User: How can a binder grip a helical surface where nonpolar patches lie among long, charged side chains? The target is a RinA family phage transcriptional regulator from Enterococcus, and the binder is an 82-residue minibinder.

Target sequence: MKKGTFKMLEGLIEDYPTMERYIKRVELEIEYPWQQSDDNVGGSRSTSATSATERAGLKLATDKHLRLLRERKKALDKTVQSAKPETIKIIRLWYWTKPRTKTWDGIAEEVGYSKRMCHLLRNEFIESLGKELGEIN

Starting binder: SEKEALAIIKETRVYVLAAKQTLKDKDYDLTEANLDTVSALLDDLQKKLGRNKEIADTFFHLIDANSDLRIELKIARKEAAQ

Co-folded model of the target and the binder:
Amino acid sequence: MKKGTFKMLEGLIEDYPTMERYIKRVELEIEYPWQQSDDNVGGSRSTSATSATERAGLKLATDKHLRLLRERKKALDKTVQSAKPETIKIIRLWYWTKPRTKTWDGIAEEVGYSKRMCHLLRNEFIESLGKELGEIN
Amino acid sequence: SEKEALAIIKETRVYVLAAKQTLKDKDYDLTEANLDTVSALLDDLQKKLGRNKEIADTFFHLIDANSDLRIELKIARKEAAQ
Repeated sequence: MKKGTFKMLEGLIEDYPTMERYIKRVELEIEYPWQQSDDNVGGSRSTSATSATERAGLKLATDKHLRLLRERKKALDKTVQSAKPETIKIIRLWYWTKPRTKTWDGIAEEVGYSKRMCHLLRNEFIESLGKELGEIN
Repeated sequence: SEKEALAIIKETRVYVLAAKQTLKDKDYDLTEANLDTVSALLDDLQKKLGRNKEIADTFFHLIDANSDLRIELKIARKEAAQ
């Protein structure tokens, strides 16, 4: 796996607990777009072709972004659902505990595996996510 | 309306607390049912946020609470199934 792909997948895993919040925020931007620009500069937005074209472009980009976020959340949901309990415990301790309070040695001691096995299980989780997203074979 | 949104918030908090308690009691089916009720209430609340920042901030806090509890539930079910 490319180093850049590995780092991207790690970022998605770190973001998982807050992804629903972010998706809801993006959905609200689509649902209530006029409320956020209600005191902007005094152009005639409803009749301007340039303004209408600009709003259409922003909506299309936002819709594409939302689709990507939902695809990523769905892949994470599936990967979490399929993972072993010991793997999820490792992921929770390393990625979903802020601030991080344990070294890999501490995680190994808590889950009852060698440090090497903990890294293997974590890497298998990341690879499973990558396959689910179509980022790796 | 603002009154409707506040009523939904109050009810949602009741079910969040209920889900926390049923999870502690290891009643995972009832925990899921409580969280499904939270999700339905949050869908309704989303339609009524308007421009009230305080209500919107509360909405996002409740979204986070629901998501956190669902992750905890997934983990607890996996551990119980072993």

Advisor: It has to cover those patches while leaving the charges near water or a partner. Every structure and binding effect I describe is inferred by computation, not observed. Each mutant carries binder substitutions and is compared with the parent sequence, the best design up to that point.

User: Would the I75E mutant bind better or worse than the parent sequence?

Advisor: Far worse, by prediction. Ile75, on the binder's third helix, rests against the target's Ile88 and Arg92, and the mutant has no reliable bound arrangement. Glutamate could pair with arginine, but that apparently cannot replace the nonpolar contact.

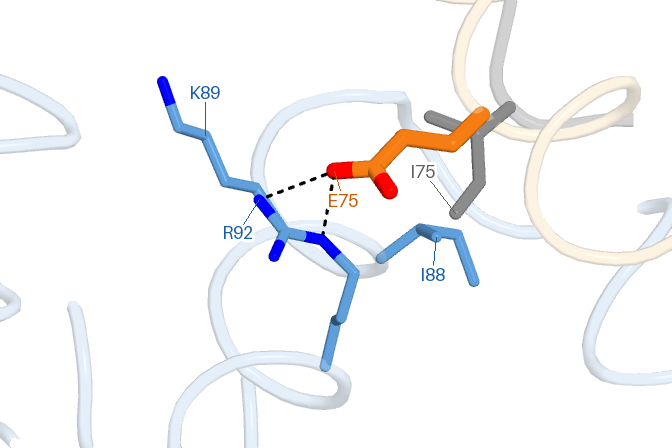
I75E near target Ile88, Lys89 and Arg92, with the old side chain gray, the new one orange and target residues blue. Here and below, any dashes link polar atoms that lie close in one sampled model; the discussion ignores those that don't recur across predictions.

User: Would binding be better or worse after F60Q?

Advisor: Much worse, the prediction says. The binder's Phe60, also on helix 3, lies against target Leu28, Arg21, Lys24 and Arg25. The mutant cannot be placed with confidence, perhaps because a polar amide poorly suits leucine and the hydrocarbon stems of those basic residues.

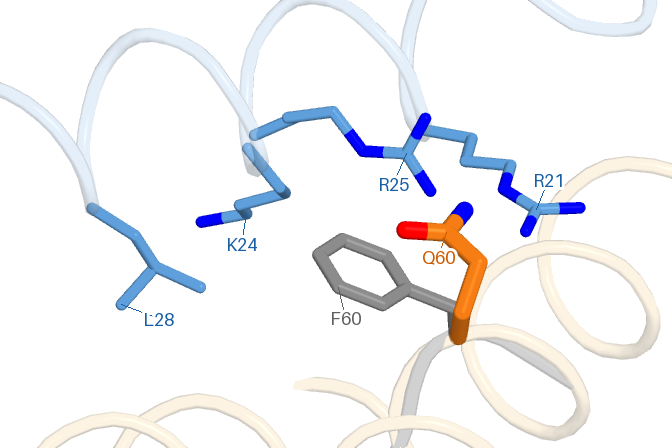
F60Q overlaid on the parent's pose, near target Arg21, Lys24, Arg25 and Leu28.

User: With R51Q, F60G and D68S, would the binder hold on more firmly?

Advisor: No, its predicted hold is far weaker, with no dependable pose. In the parent, loop residue Arg51 meets target Trp34, and Asp68 grazes target Pro17. Removing the Phe60 ring and putting flexible glycine in a helix is plausibly costly, though the three effects cannot be separated.

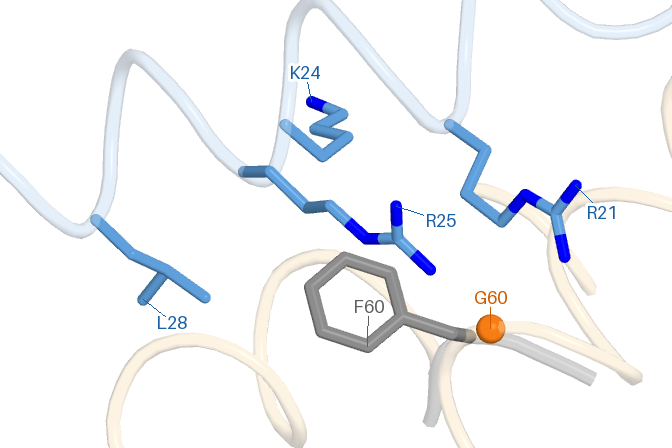
F60G beside target Arg21, Lys24, Arg25 and Leu28.

User: Rate I63E, D68F and I71L together as positive, negative or null for affinity.

Advisor: Strongly negative, as computed, and the binding geometry becomes uncertain. On helix 3, Ile63 normally touches target Glu20, Arg21 and Lys24, while Ile71 covers target Tyr16, Pro17 and Trp96. A new acid near Glu20, added bulk at 68 or altered branching at 71 could each contribute.

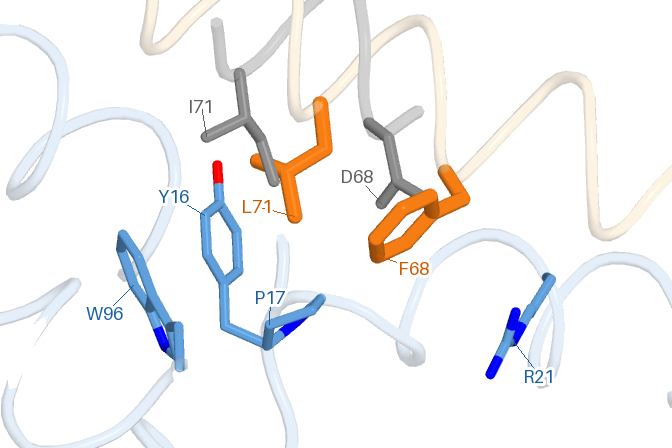
I71L and D68F with target Tyr16, Pro17, Arg21 and Trp96.

User: Does F60D strengthen or weaken the complex?

Advisor: It weakens the modelled complex, leaving no trustworthy pose. Aspartate complements the charge of the target's Arg21, Lys24 and Arg25, but is probably too short and polar to cover their stems as phenylalanine does.

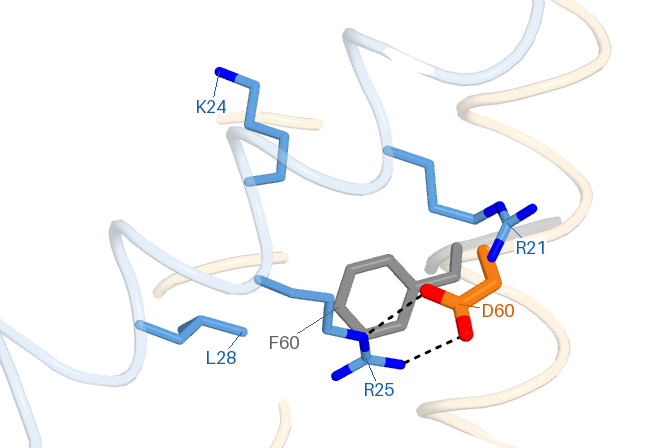
F60D among target Arg21, Lys24, Arg25 and Leu28.

User: What is your verdict on K53T with Q82T: a help, a hindrance or neither?

Advisor: A predicted help, so this mutant becomes the parent sequence. Binder position 53, on helix 3, has no lasting target contact with either residue, and the terminal Thr82 sits against target Pro85 just as glutamine does. The contacts do not explain the gain.

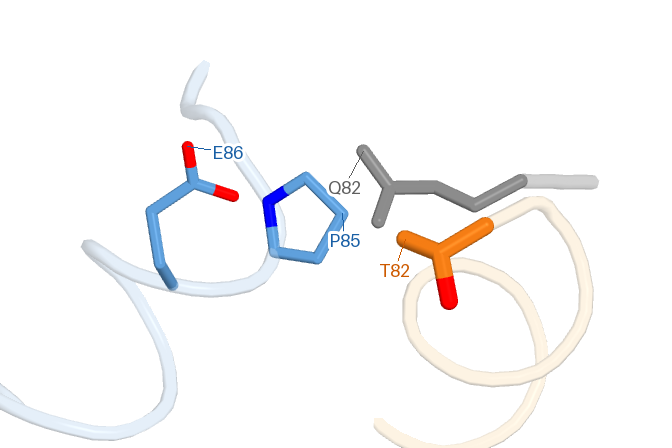
Q82T beside target Pro85 and Glu86.

User: Would the I71R mutant bind better or worse than this parent?

Advisor: It is expected to bind far worse, and no convincing complex emerges. The binder's Ile71 lies on the rings of target Tyr16 and Pro17, a surface that presumably offers arginine little compensation for burying its charge.

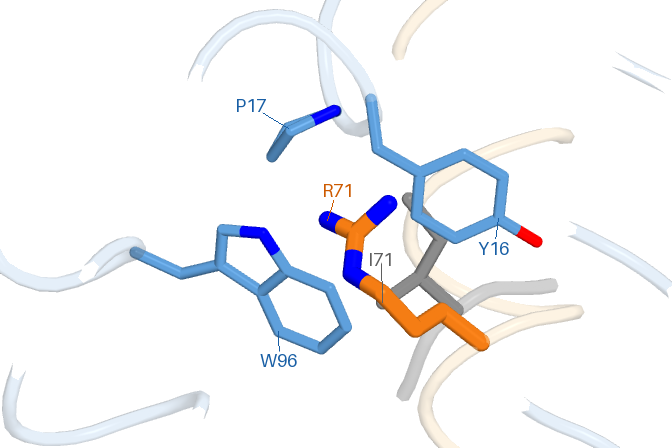
I71R near target Tyr16, Pro17 and Trp96.

User: Is binding better or worse after D64Y, S67H and I71Y?

Advisor: Far worse in the prediction, with the pose unresolved. The parent's Asp64 forms a salt bridge with target Arg21, its Ser67 hydrogen-bonds to the backbone of target Pro17, and its Ile71 packs alongside. Three rings on successive helical turns may crowd this region and sacrifice those polar bonds.

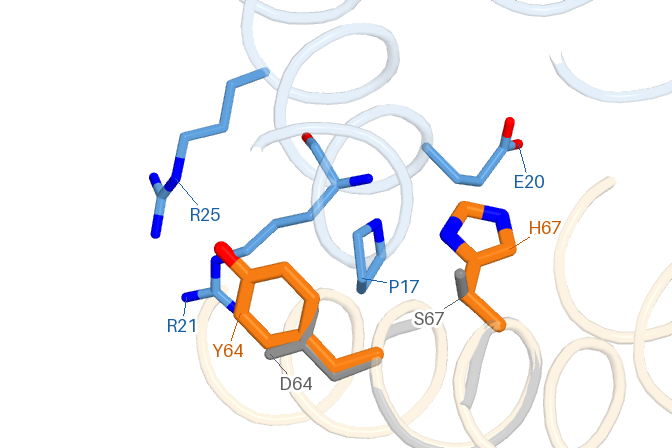
D64Y and S67H overlaid on the parent's pose, near target Pro17, Glu20, Arg21 and Arg25.

User: Would F60M with I71K give a firmer hold?

Advisor: No, the computed hold is much looser, without a reliable pose. Both positions supply nonpolar packing in the parent. Lysine at 71 resembles the unfavorable arginine, so methionine at 60 cannot be judged from this pair.

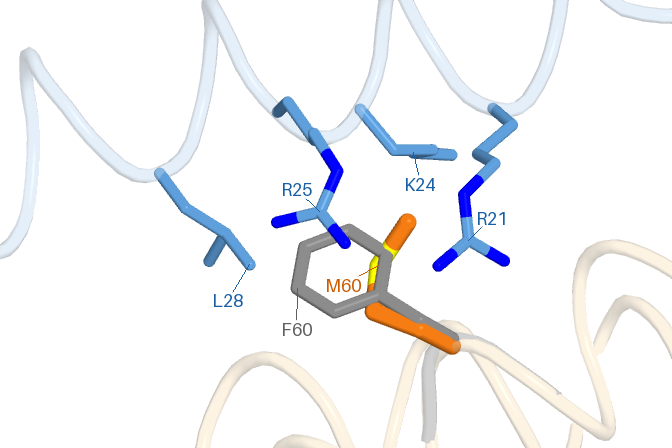
F60M overlaid on the parent's pose, with target Arg21, Lys24, Arg25 and Leu28.

User: Rate G50M, K74M and K78F for affinity: positive, negative or null?

Advisor: Negative, by prediction. In the binder's loop, Met50 loses glycine's faint contact with target Tyr32, while on helix 3 Met74 gains packing against target Val80 and Ile88. Phe78 touches target Pro85 but lacks lysine's hydrogen bonds to the target backbone at Val80, Gln81 and Ala83. Elsewhere, binder Ile71 gains target Trp96 and binder Phe59 loses target Leu28. The lost bonds may outweigh the new packing.

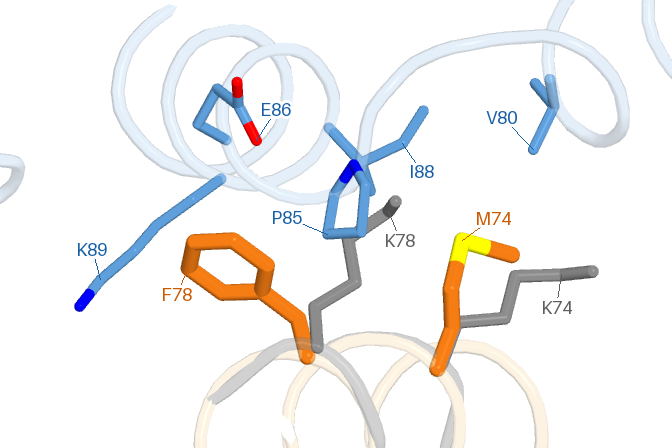
K78F and K74M, with the parent overlaid on the new pose, near target Val80, Pro85 and Ile88.

User: Does F59D strengthen or weaken the complex?

Advisor: It greatly weakens the predicted complex, and the binder finds no well-defined position. Phe59, on helix 3, leans on target Leu28, whose hydrocarbon side chain is probably a poor neighbor for a carboxylate.

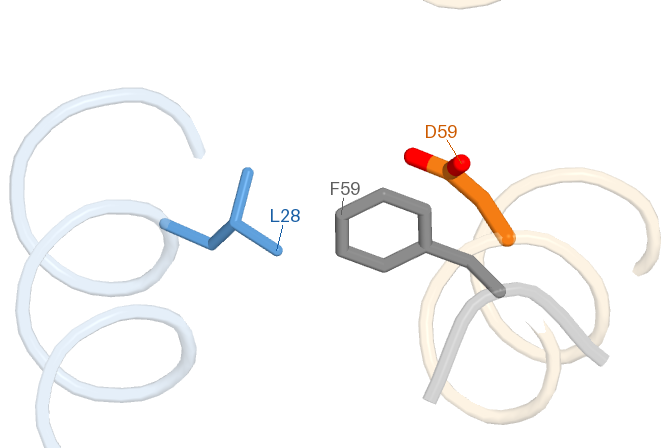
F59D beside target Leu28.

User: And F60D in the current parent sequence: help, hindrance or neither?

Advisor: A large hindrance, as modelled. Here binder Phe60 covers target Lys24, Arg25 and Leu28, and aspartate again yields no credible pose. In both backgrounds, opposite charge seems an inadequate substitute for packing.

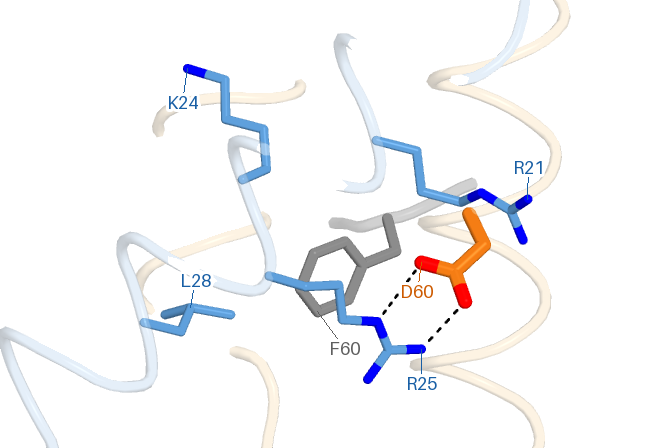
F60D with target Arg21, Lys24, Arg25 and Leu28.

User: Would the F60L mutant bind better or worse than its parent?

Advisor: Far better, by prediction, and it becomes the parent sequence. Leu60 keeps the contacts with target Lys24 and Leu28, and meets target Arg21 in place of Arg25. A branched nonpolar side chain may fit between those stems more comfortably than a flat ring, though the contacts change little for so large a gain.

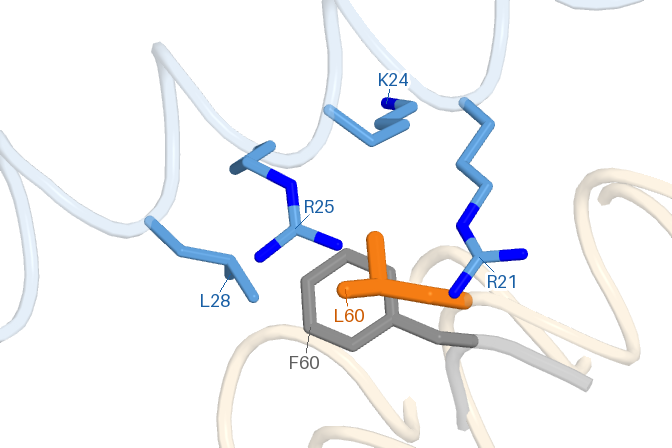
F60L among target Arg21, Lys24, Arg25 and Leu28.

User: Would the binder do better or worse after K47E, G50S and I75V?

Advisor: Its computed binding is far worse. Glu47, on helix 2, loses lysine's light touch on target Tyr32, Ser50 remains marginal, and Val75 still reaches target Ile88 and Arg92. However, the unchanged binder Gln46 loses its packing and hydrogen bond with target Glu31 and its backbone hydrogen bond with target Tyr32. Some damage may therefore be indirect.

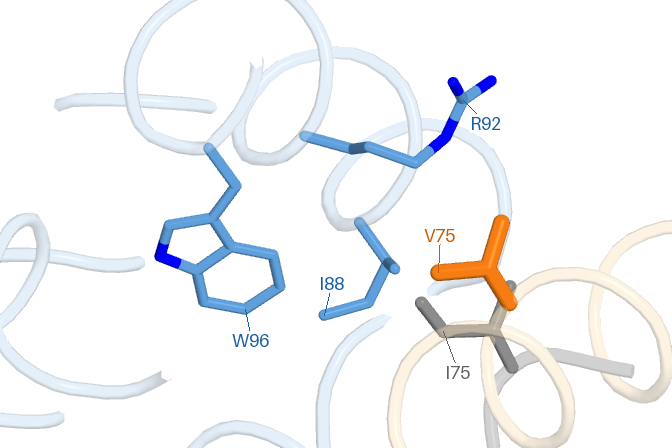
I75V near target Ile88, Arg92 and Trp96.

User: With T53K, H61D and K74V, would it hold more firmly?

Advisor: Yes, a firmer hold is predicted, and all three enter the parent sequence. The restored Lys53 makes no stable contact. Asp61 forms a salt bridge with target Arg21, which histidine only brushes. Val74 gives up a hydrogen bond to target Tyr16 and a salt bridge to target Asp77, and just skims target Val80 and Gln81. The new bridge may drive the gain, but no mutant isolates it.

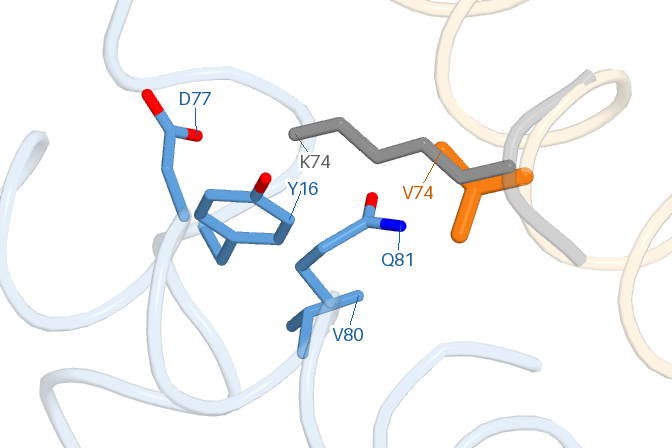
K74V with target Tyr16, Asp77, Val80 and Gln81.

User: Is D43S with K48I positive, negative or null for affinity?

Advisor: Null, as far as the prediction goes, so the parent stays. On helix 2, Ser43 drops a slight contact with target Lys24, and Ile48 only grazes target Tyr32, where Lys48 has a backbone hydrogen bond. These interactions appear dispensable.

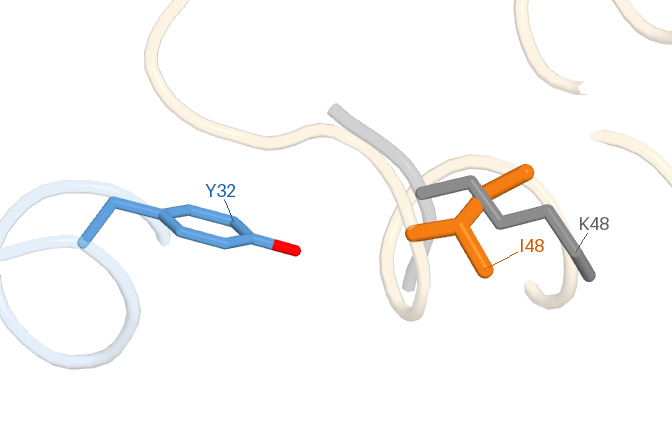
K48I beside target Tyr32.

User: Does D64R strengthen or weaken the complex?

Advisor: Neither, as modelled, and it is not kept. The salt bridge to target Arg21 gives way to neighboring positive charges, but Arg64 lies against target Thr18 as well as Arg21. That packing, or the binder's nearby Asp61, may offset the repulsion.

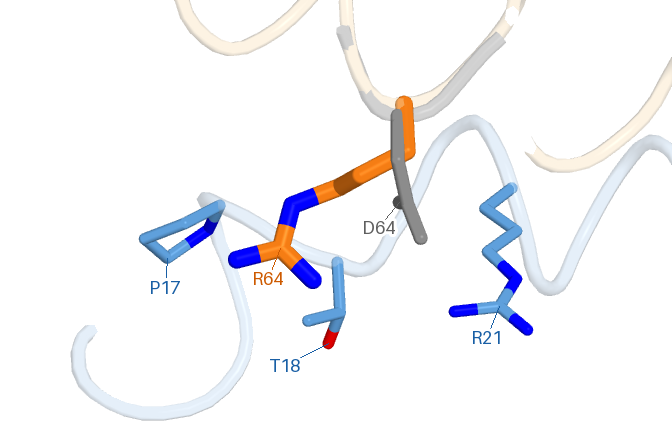
D64R near target Pro17, Thr18 and Arg21.

User: What is your verdict on K78V with E79D: help, hindrance or neither?

Advisor: A major predicted hindrance. Val78 touches target Pro85, Ile88 and Lys89, but cannot make lysine's hydrogen bonds to the backbone. Asp79 stays peripheral, and binder Ile75 loses target Ile88. Lysine's ammonium group probably suits the exposed carbonyls at the end of a target helix, although position 78 never changes alone.

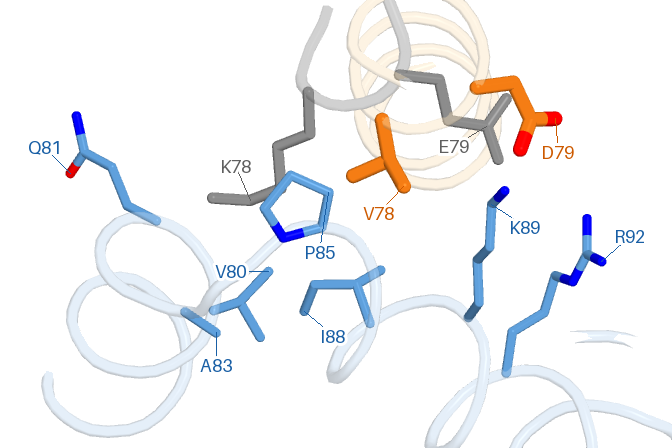
K78V and E79D with target Val80, Gln81, Ala83, Pro85, Ile88, Lys89 and Arg92.

User: Would the R51K mutant bind better or worse than the parent sequence?

Advisor: Neither; expected binding is about the same, and the binder keeps Arg51. Both residues lie against target Trp34, suggesting that either long, positive side chain suits its aromatic ring.

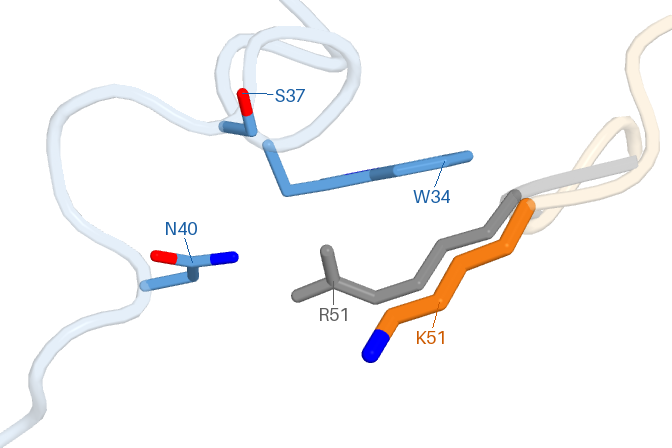
R51K near target Trp34, Ser37 and Asn40.

User: Which design is best overall?

Advisor: The one that differs from the start by F60L, H61D, K74V and Q82T. It is predicted to bind far better than the starting binder, with a confidently modelled interface.

Final sequence: SEKEALAIIKETRVYVLAAKQTLKDKDYDLTEANLDTVSALLDDLQKKLGRNKEIADTFLDLIDANSDLRIELVIARKEAAT

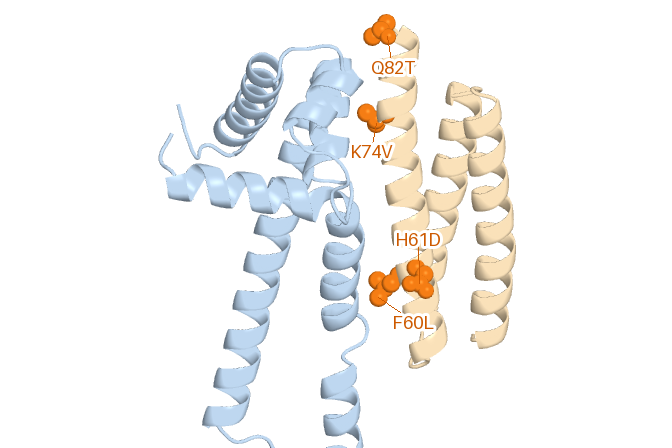
The whole complex, with the target pale blue, the binder pale orange and side chains that differ from the start as orange spheres.

User: What does this target want from a binder?

Advisor: The predictions favor a nonpolar stripe along binder helix 3: Phe59 against target Leu28, Leu60 among that leucine and the basic stems, Ile71 on target Tyr16 and Pro17, and Ile75 against target Ile88 and Arg92. Leucine in place of phenylalanine at 60 is the clearest single gain. Binder Ile63 belongs to the same stripe, though its evidence comes from a combined mutant.

Around that stripe, they favor polar partners: Lys78 for the target backbone at Val80, Gln81 and Ala83, Gln46 for target Glu31 and its neighbors, and probably Asp61 for target Arg21. There is some freedom at binder positions 43, 48, 51 and 64.

They disfavor charged or polar replacements within the stripe, even beside an opposite charge, along with combinations that remove Lys78 or put rings at 64, 67 and 71 together.